Minibinder variants against a Bacillaceae WYL domain-containing protein

The target is a WYL domain-containing protein from Bacillaceae.

Target sequence: MKGLLENSKELKSKIMIYYIDTNNEVTQRIISVVEIKREHVIAYCHYRKQVRSFKFENILSCVPVKRRVGA

Starting binder sequence: MSARERFRRFGRENSDLFHFNEALLEEIARETSVATLRRVIRLLEGYRNAFEAGDVDFPRSEDEKRLYVGMTDAMIGLLRELLAEKLAQ

Co-folded model of the target and the binder:
């Protein structure tokens, strides 16, 4: 997980995560990594247009979002 | 091949493309009620169906769409298998 997040931060690419909150609500989020901490990632959430903290323990999966044409 | 085996194989074969938190998925199935687990599965199915229908903006190619659908299906499959085990207890 951290390797994908670090690559996304370095390449300035977006990453999609499935995230589960304390109410067991699963959401799909497109984020841009700002800073990677020991137990969480600080990222810009594009749908909410704000910086948020995401605990690694609540990330179900993550996948980089590739740019279309010309990847 | 079981859904658990398919999930693990899909994760291994695509480990350079994405990451699963299998331990978290198993914890959710173990620590939540049947109703909550069903709700988690329904939420993932909604996101999966949106990818398949093209109702989301960010999949840009058929290869990316297939990857996102496959990833979400693998998680749903694992959770459905865990739900079946939970109901059998």
């Amino acid at each position: 997980m951290k390797g994908l997040l670090e690559n996304s931060k370095e390449l300035k690419s977006k990453i999609m995560i499935y995230y589960i909150d304390t109410n067991n609500e699963v959401t799909q989020r497109i984020i841009s990594v700002v800073e990677i901490k020991r137990e969480h990632v600080i990222a810009y959430c594009h749908y909410r247009k704000q910086v948020r903290s995401f605990k690694f323990e609540n990330i179900l999966s993550c996948v980089p979002v590739k740019r279309r044409v010309g990847a | 091949m079981s859904a658990r085996e398919r999930f693990r194989r899909f994760g291994r074969e695509n480990s350079d493309l994405f990451h699963f938190n299998e331990a978290l998925l198993e914890e959710i199935a173990r620590e939540t009620s049947v109703a909550t687990l069903r709700r988690v599965i329904r939420l993932l199915e909604g996101y999966r169906n949106a990818f398949e229908a093209g109702d989301v903006d960010f999949p840009r190619s058929e290869d990316e769409k297939r990857l996102y659908v496959g990833m979400t299906d693998a998680m749903i499959g694992l959770l459905r298998e865990l739900l079946a085990e939970k109901l059998a207890q």

All structures and binding outcomes here are computed predictions, and none comes from an experiment.

1. V56->L replaces a binder loop valine that only grazes target Q28. Predicted affinity is essentially unchanged, so the starting sequence remains the working design. The leucine finds no steady partner, although binder F51 now meets target M16. Position 56 probably lies too far toward the edge for an extra carbon to matter.

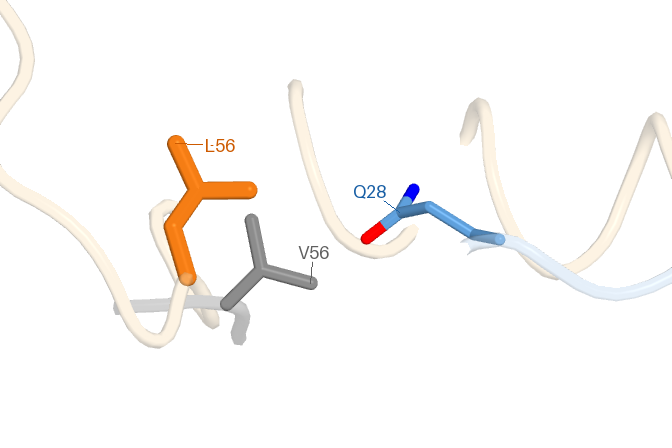
V56->L beside target Q28, with the old side chain in gray, the new one in orange and the target in blue. Only one of the repeated predictions is pictured each time, with dashes for its possible hydrogen bonds; only those that persist from model to model count as bonds in the text.

2. L24->R changes a helix 2 leucine that rests against target N58 and L60. The modelled interaction gets much stronger, and this becomes the working design. The arginine still touches target L60, lies against E57, and hydrogen-bonds to N58 and the E57 backbone. Nearby, binder N21 also bonds to that backbone, while binder F20 and I28 reach target S61 and L60, respectively. Arginine likely suits this spot because its long stem preserves nonpolar contact while its tip donates hydrogen bonds, which leucine's side chain cannot do.

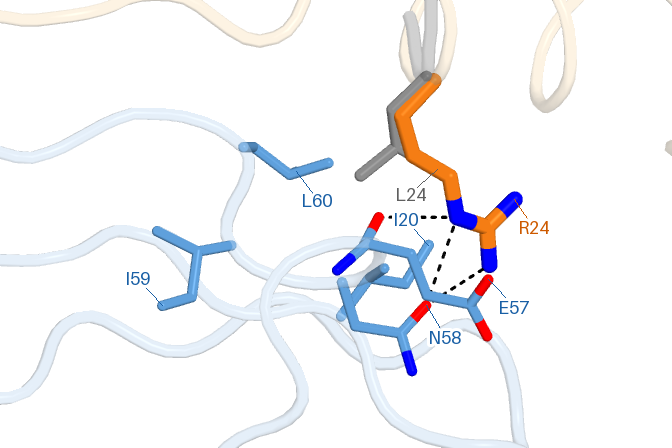
L24->R with target I20, E57, N58, I59 and L60.

3. R60->V removes a binder loop arginine in marginal contact with target R68. The prediction hardly moves, and the replacement is not kept. Valine makes no lasting contact. Binder Y68 takes over from F58 against target M16 and loses its hydrogen bond to the target P64 backbone. The arginine apparently contributes little.

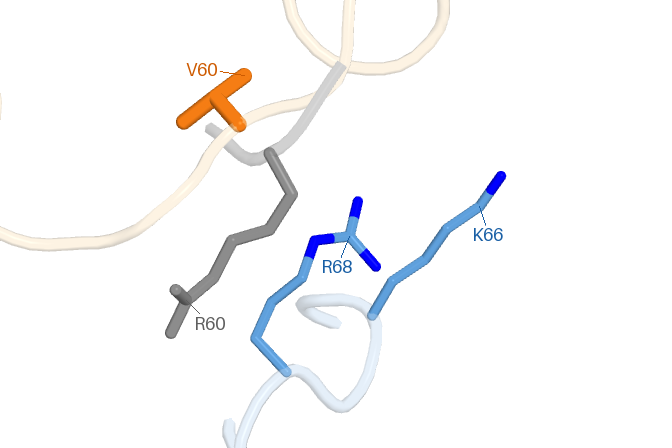
R60->V near target K66 and R68.

4. R24->I + L25->K + R39->L alters helices 2 and 3. Binder R24 engages target E57, N58 and L60, binder L25 leans on target L60, and binder R39 forms a salt bridge with target E25. The variant comes out far behind in the prediction and is dropped. No reliable bound arrangement emerges. Losing the arginines' polar bonds and placing a charge beside a target leucine could both hurt, but their effects cannot be separated.

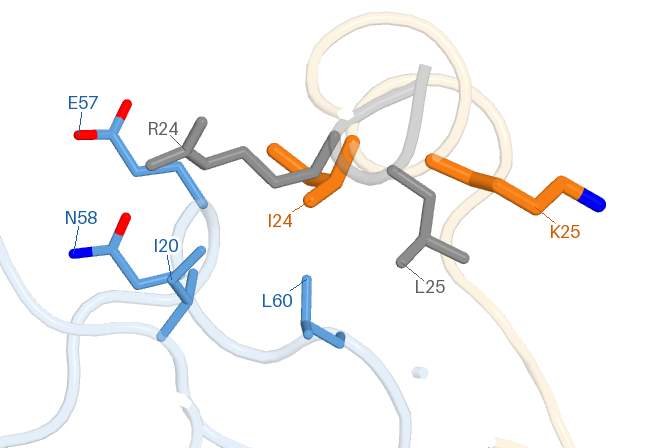
R24->I + L25->K with target I20, E57, N58 and L60.

5. Y47->F takes the hydroxyl off a helix 3 tyrosine that lies against target Y18, T27 and Q28 and hydrogen-bonds to the Q28 backbone. Expected binding stays about level, so the working design keeps tyrosine. Phenylalanine covers the same residues plus target V26, and binder R39 gains a bond to the target N24 backbone. The hydroxyl seems dispensable while the ring stays in place.

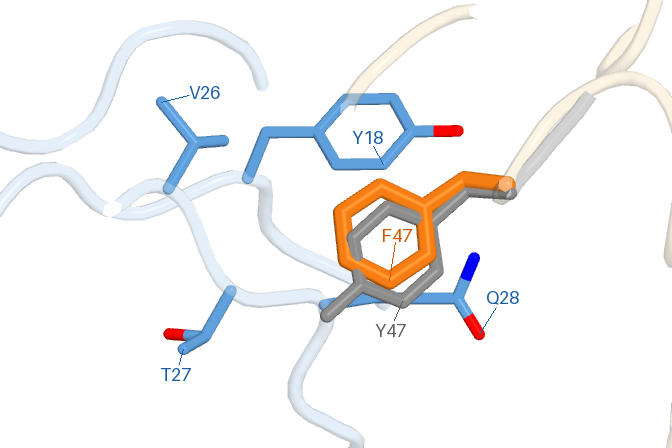
Y47->F with target Y18, V26, T27 and Q28.

6. T72->L replaces a helix 4 threonine that both touches and hydrogen-bonds to target Y18. Predicted affinity increases, and the replacement is carried forward. Leucine sits against Y18 without the hydrogen bond, while binder L44 and M75 leave that ring. Binder Y68 trades its bond to the target P64 backbone for contact with target M16. A larger nonpolar side chain probably covers the aromatic ring well enough to outweigh these losses.

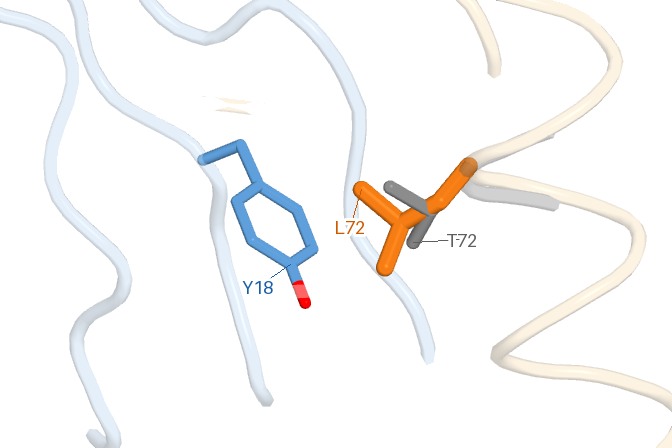
T72->L next to target Y18.

7. F20->M + L44->F + L72->F changes a loop residue touching target S61, a helix 3 residue on target V26, and the helix 4 leucine on target Y18. This variant is expected to be a weaker binder and is set aside. Binder M20 only brushes target L60 and S61, F44 spans target V26 and L60, and F72 stays on target Y18. Farther off, binder E64 loses its bond to the target K66 backbone. Looser loop packing or crowding by the added rings may be responsible.

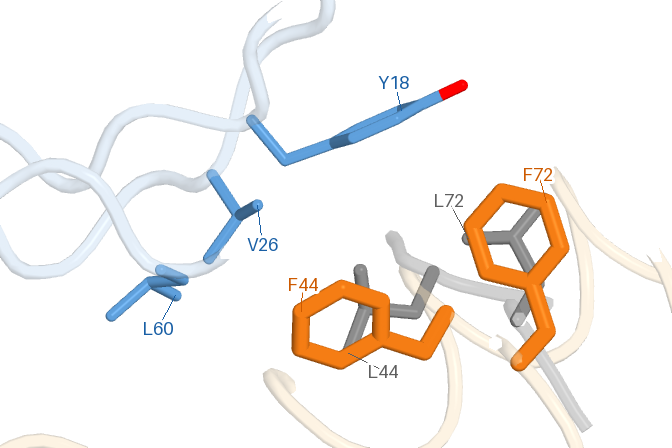
L44->F + L72->F with target Y18, V26 and L60.

8. F18->I + H19->I + V40->Y involves the same loop and helix 3. Binder F18 touches target V63, H19 touches target M1 and pairs backbones with C62, and binder V40 rests on target V26. The modelled interaction is about as strong as before, and the working design stands. Both isoleucines preserve the old contacts, with binder I19 also packing against target L4 and C62. Binder Y40 stays on V26 and bonds to the target N24 backbone. Losses elsewhere, including binder N21's bond to the target I59 backbone, may offset these gains.

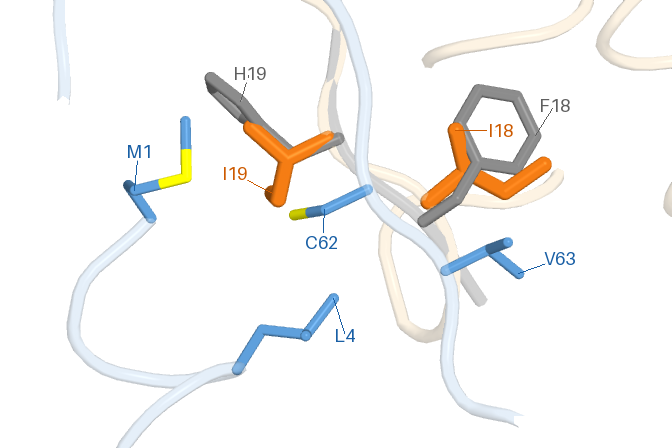
F18->I + H19->I with target M1, L4, C62 and V63.

9. F18->V + R24->Y + Y47->T replaces the loop residue on target V63, the helix 2 arginine bonded to target E57 and N58, and the helix 3 ring on target Y18, T27 and Q28. Predicted affinity decreases sharply, and nothing is retained. The binder cannot be placed with confidence. Tyrosine probably cannot reproduce the arginine's bonding, and valine and threonine offer less surface than the rings they replace, though no single cause is isolated.

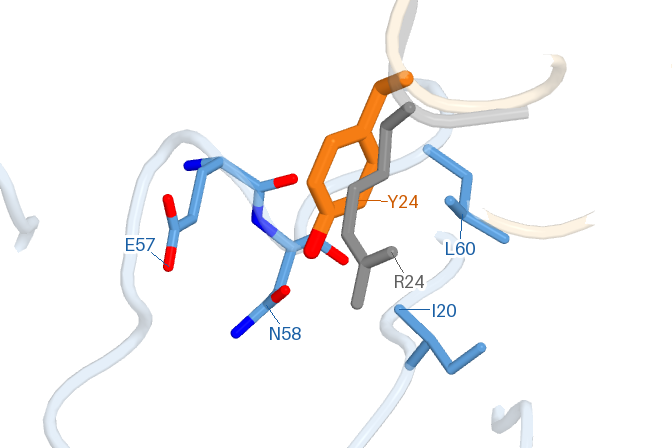
R24->Y laid onto the working design's pose, with target I20, E57, N58 and L60.

10. L43->S puts a small polar residue in place of a helix 3 leucine touching target E25 and V26. The variant ties with the working design in the prediction and is not adopted. Serine scarcely reaches V26, and the salt bridge from binder R39 to target E25 disappears. Neither that bridge nor the leucine's packing appears essential.

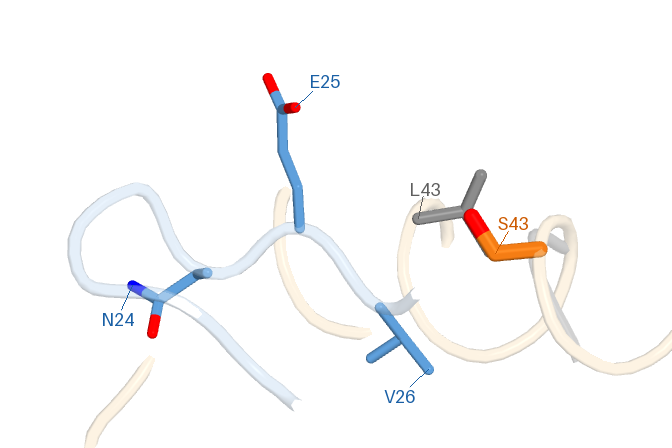
L43->S with target N24, E25 and V26.

11. M75->L exchanges a helix 4 methionine that lies against target S61. The modelled interaction gets weaker, so methionine stays. Leucine makes only glancing contact with S61, and binder E64 no longer packs against target K66, although the binder H19 backbone gains a bond to S61. The shorter, branched side chain likely lacks the reach this position needs.

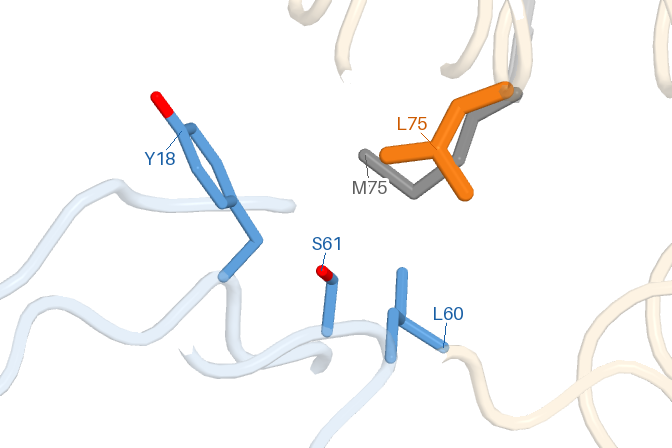
M75->L with target Y18, L60 and S61.

12. D16->M + F20->Y + N21->W reworks the loop before helix 2. Binder D16 skims target L4 and F20 touches target S61, while binder N21 rests on target L60 and hydrogen-bonds to the backbone at E57, I59 and L60. The result is expected to be a much weaker binder and is discarded. Its position on the target is uncertain. Bulky tryptophan in place of a closely bonded asparagine is a plausible cause, but the other replacements may contribute.

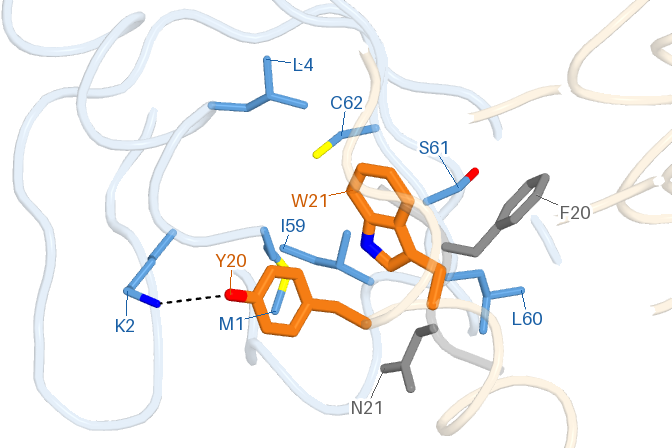
F20->Y + N21->W with target M1, K2, L4, I59, L60, S61 and C62.

13. L17->Y + V40->H + L44->M changes a loop leucine in light contact with target L4, V63 and P64, along with helix 3 residues that sit on target V26. In the prediction it falls far behind, leaving the working design unchanged. Binder Y17 remains peripheral, M44 stays on V26, and H40 touches target E25 and V26 while bonding to the N24 backbone. Binder T36 and L43 lose target N24 and E25, respectively, but that also happens in variant 8. The contacts do not explain so large a drop.

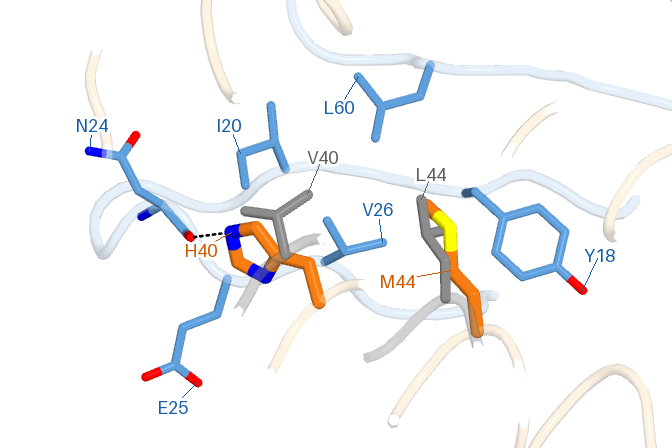
V40->H + L44->M with target Y18, I20, N24, E25, V26 and L60.

14. N21->I + Y47->Q + M75->S replaces the loop asparagine bonded to the target backbone around I59, the helix 3 ring on target Y18, T27 and Q28, and the helix 4 methionine on target S61. There is a large decrease in predicted affinity, and the variant is left behind. No dependable complex is obtained. Isoleucine's side chain cannot hydrogen-bond, and glutamine and serine supply less nonpolar surface, so several anchors probably weaken together.

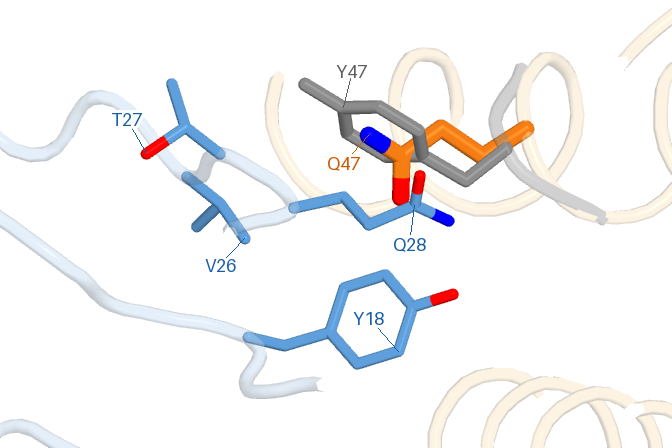
Y47->Q laid onto the working design's pose, with target Y18, V26, T27 and Q28.

15. R60->V returns, now in a design containing L72, where the loop arginine lies against target R68. Expected binding is again much the same, and the replacement is not taken up. Valine has no stable partner, binder F58 leaves target M16, and binder E64 lets go of target K66. These contacts seem to carry little weight.

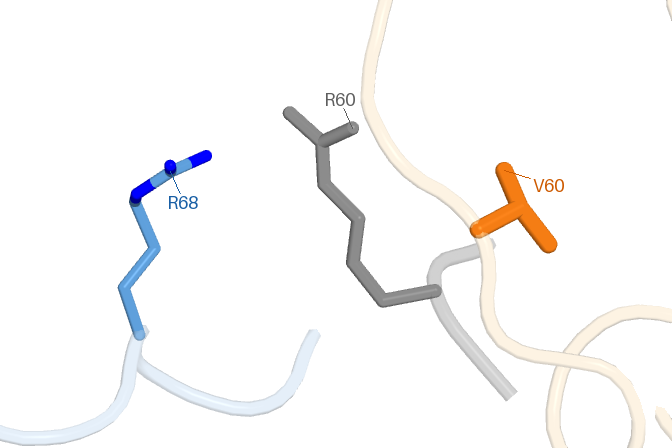
R60->V beside target R68.

16. R60->Q gives the same loop position, where arginine touches target R68, a neutral polar side chain. Predicted affinity holds steady, as does the working design. Glutamine only grazes R68, but binder P59 settles against it, and binder E64 leaves target K66 to form a salt bridge with R68. This region appears able to exchange partners at little cost.

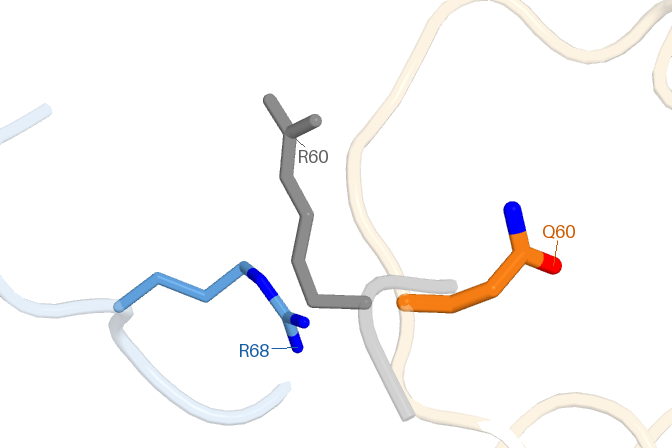
R60->Q beside target R68.

17. F18->M + H19->R + R60->V combines loop replacements. Binder F18 touches target V63, H19 touches target M1 and pairs backbones with C62, and binder R60 rests on target R68. The variant comes out ahead in the prediction and becomes the working design. Methionine keeps V63, the new arginine adds target L4 to histidine's contacts, and valine hardly reaches R68. Binder P59 and E64 engage R68, as they do without benefit in variant 16. Since R60->V alone is neutral, the gain may come from flexible side chains fitting better at binder positions 18 and 19, but neither is tested alone.

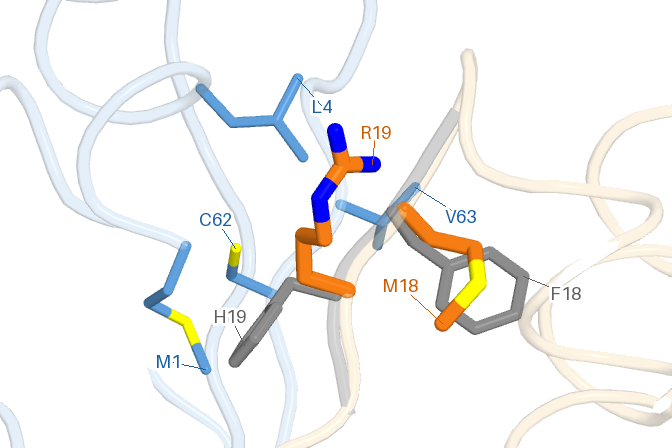
F18->M + H19->R with target M1, L4, C62 and V63.

The best design overall carries F18->M + H19->R + L24->R + R60->V + T72->L and is expected to be a much stronger binder than the starting sequence.

Final binder sequence: MSARERFRRFGRENSDLMRFNEARLEEIARETSVATLRRVIRLLEGYRNAFEAGDVDFPVSEDEKRLYVGMLDAMIGLLRELLAEKLAQ

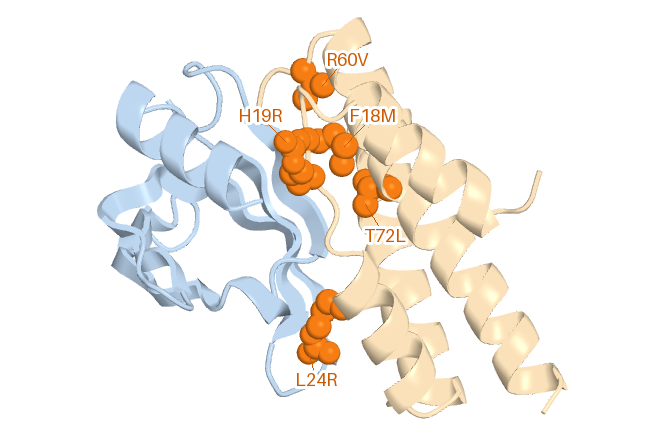
The whole final complex, with the target in pale blue, the binder in pale orange and side chains that differ from the start as orange spheres.

Against this target, the predictions most clearly favor arginine at binder position 24, bonding to target E57 and N58 while covering L60, and leucine at 72, against target Y18. They also prefer methionine to leucine at 75, beside target S61. Each of these preferences rests on a single replacement.

Combined replacements give less direct support for asparagine at binder position 21, bonding to the target backbone, and for an aromatic ring at 47, where tyrosine and phenylalanine do about equally well. Methionine at 18 and arginine at 19 appear to suit the target surface formed by M1, L4 and V63, with the backbone pairing to C62 preserved. Binder positions 43, 56 and 60 are indifferent to the single replacements tried.

The predictions disfavor stripping several anchors at once, particularly the polar side chains at 21 and 24 and the ring at 47. They also suggest caution with combinations that enlarge residues around target Y18 and V26, where added contacts do not reliably raise predicted affinity.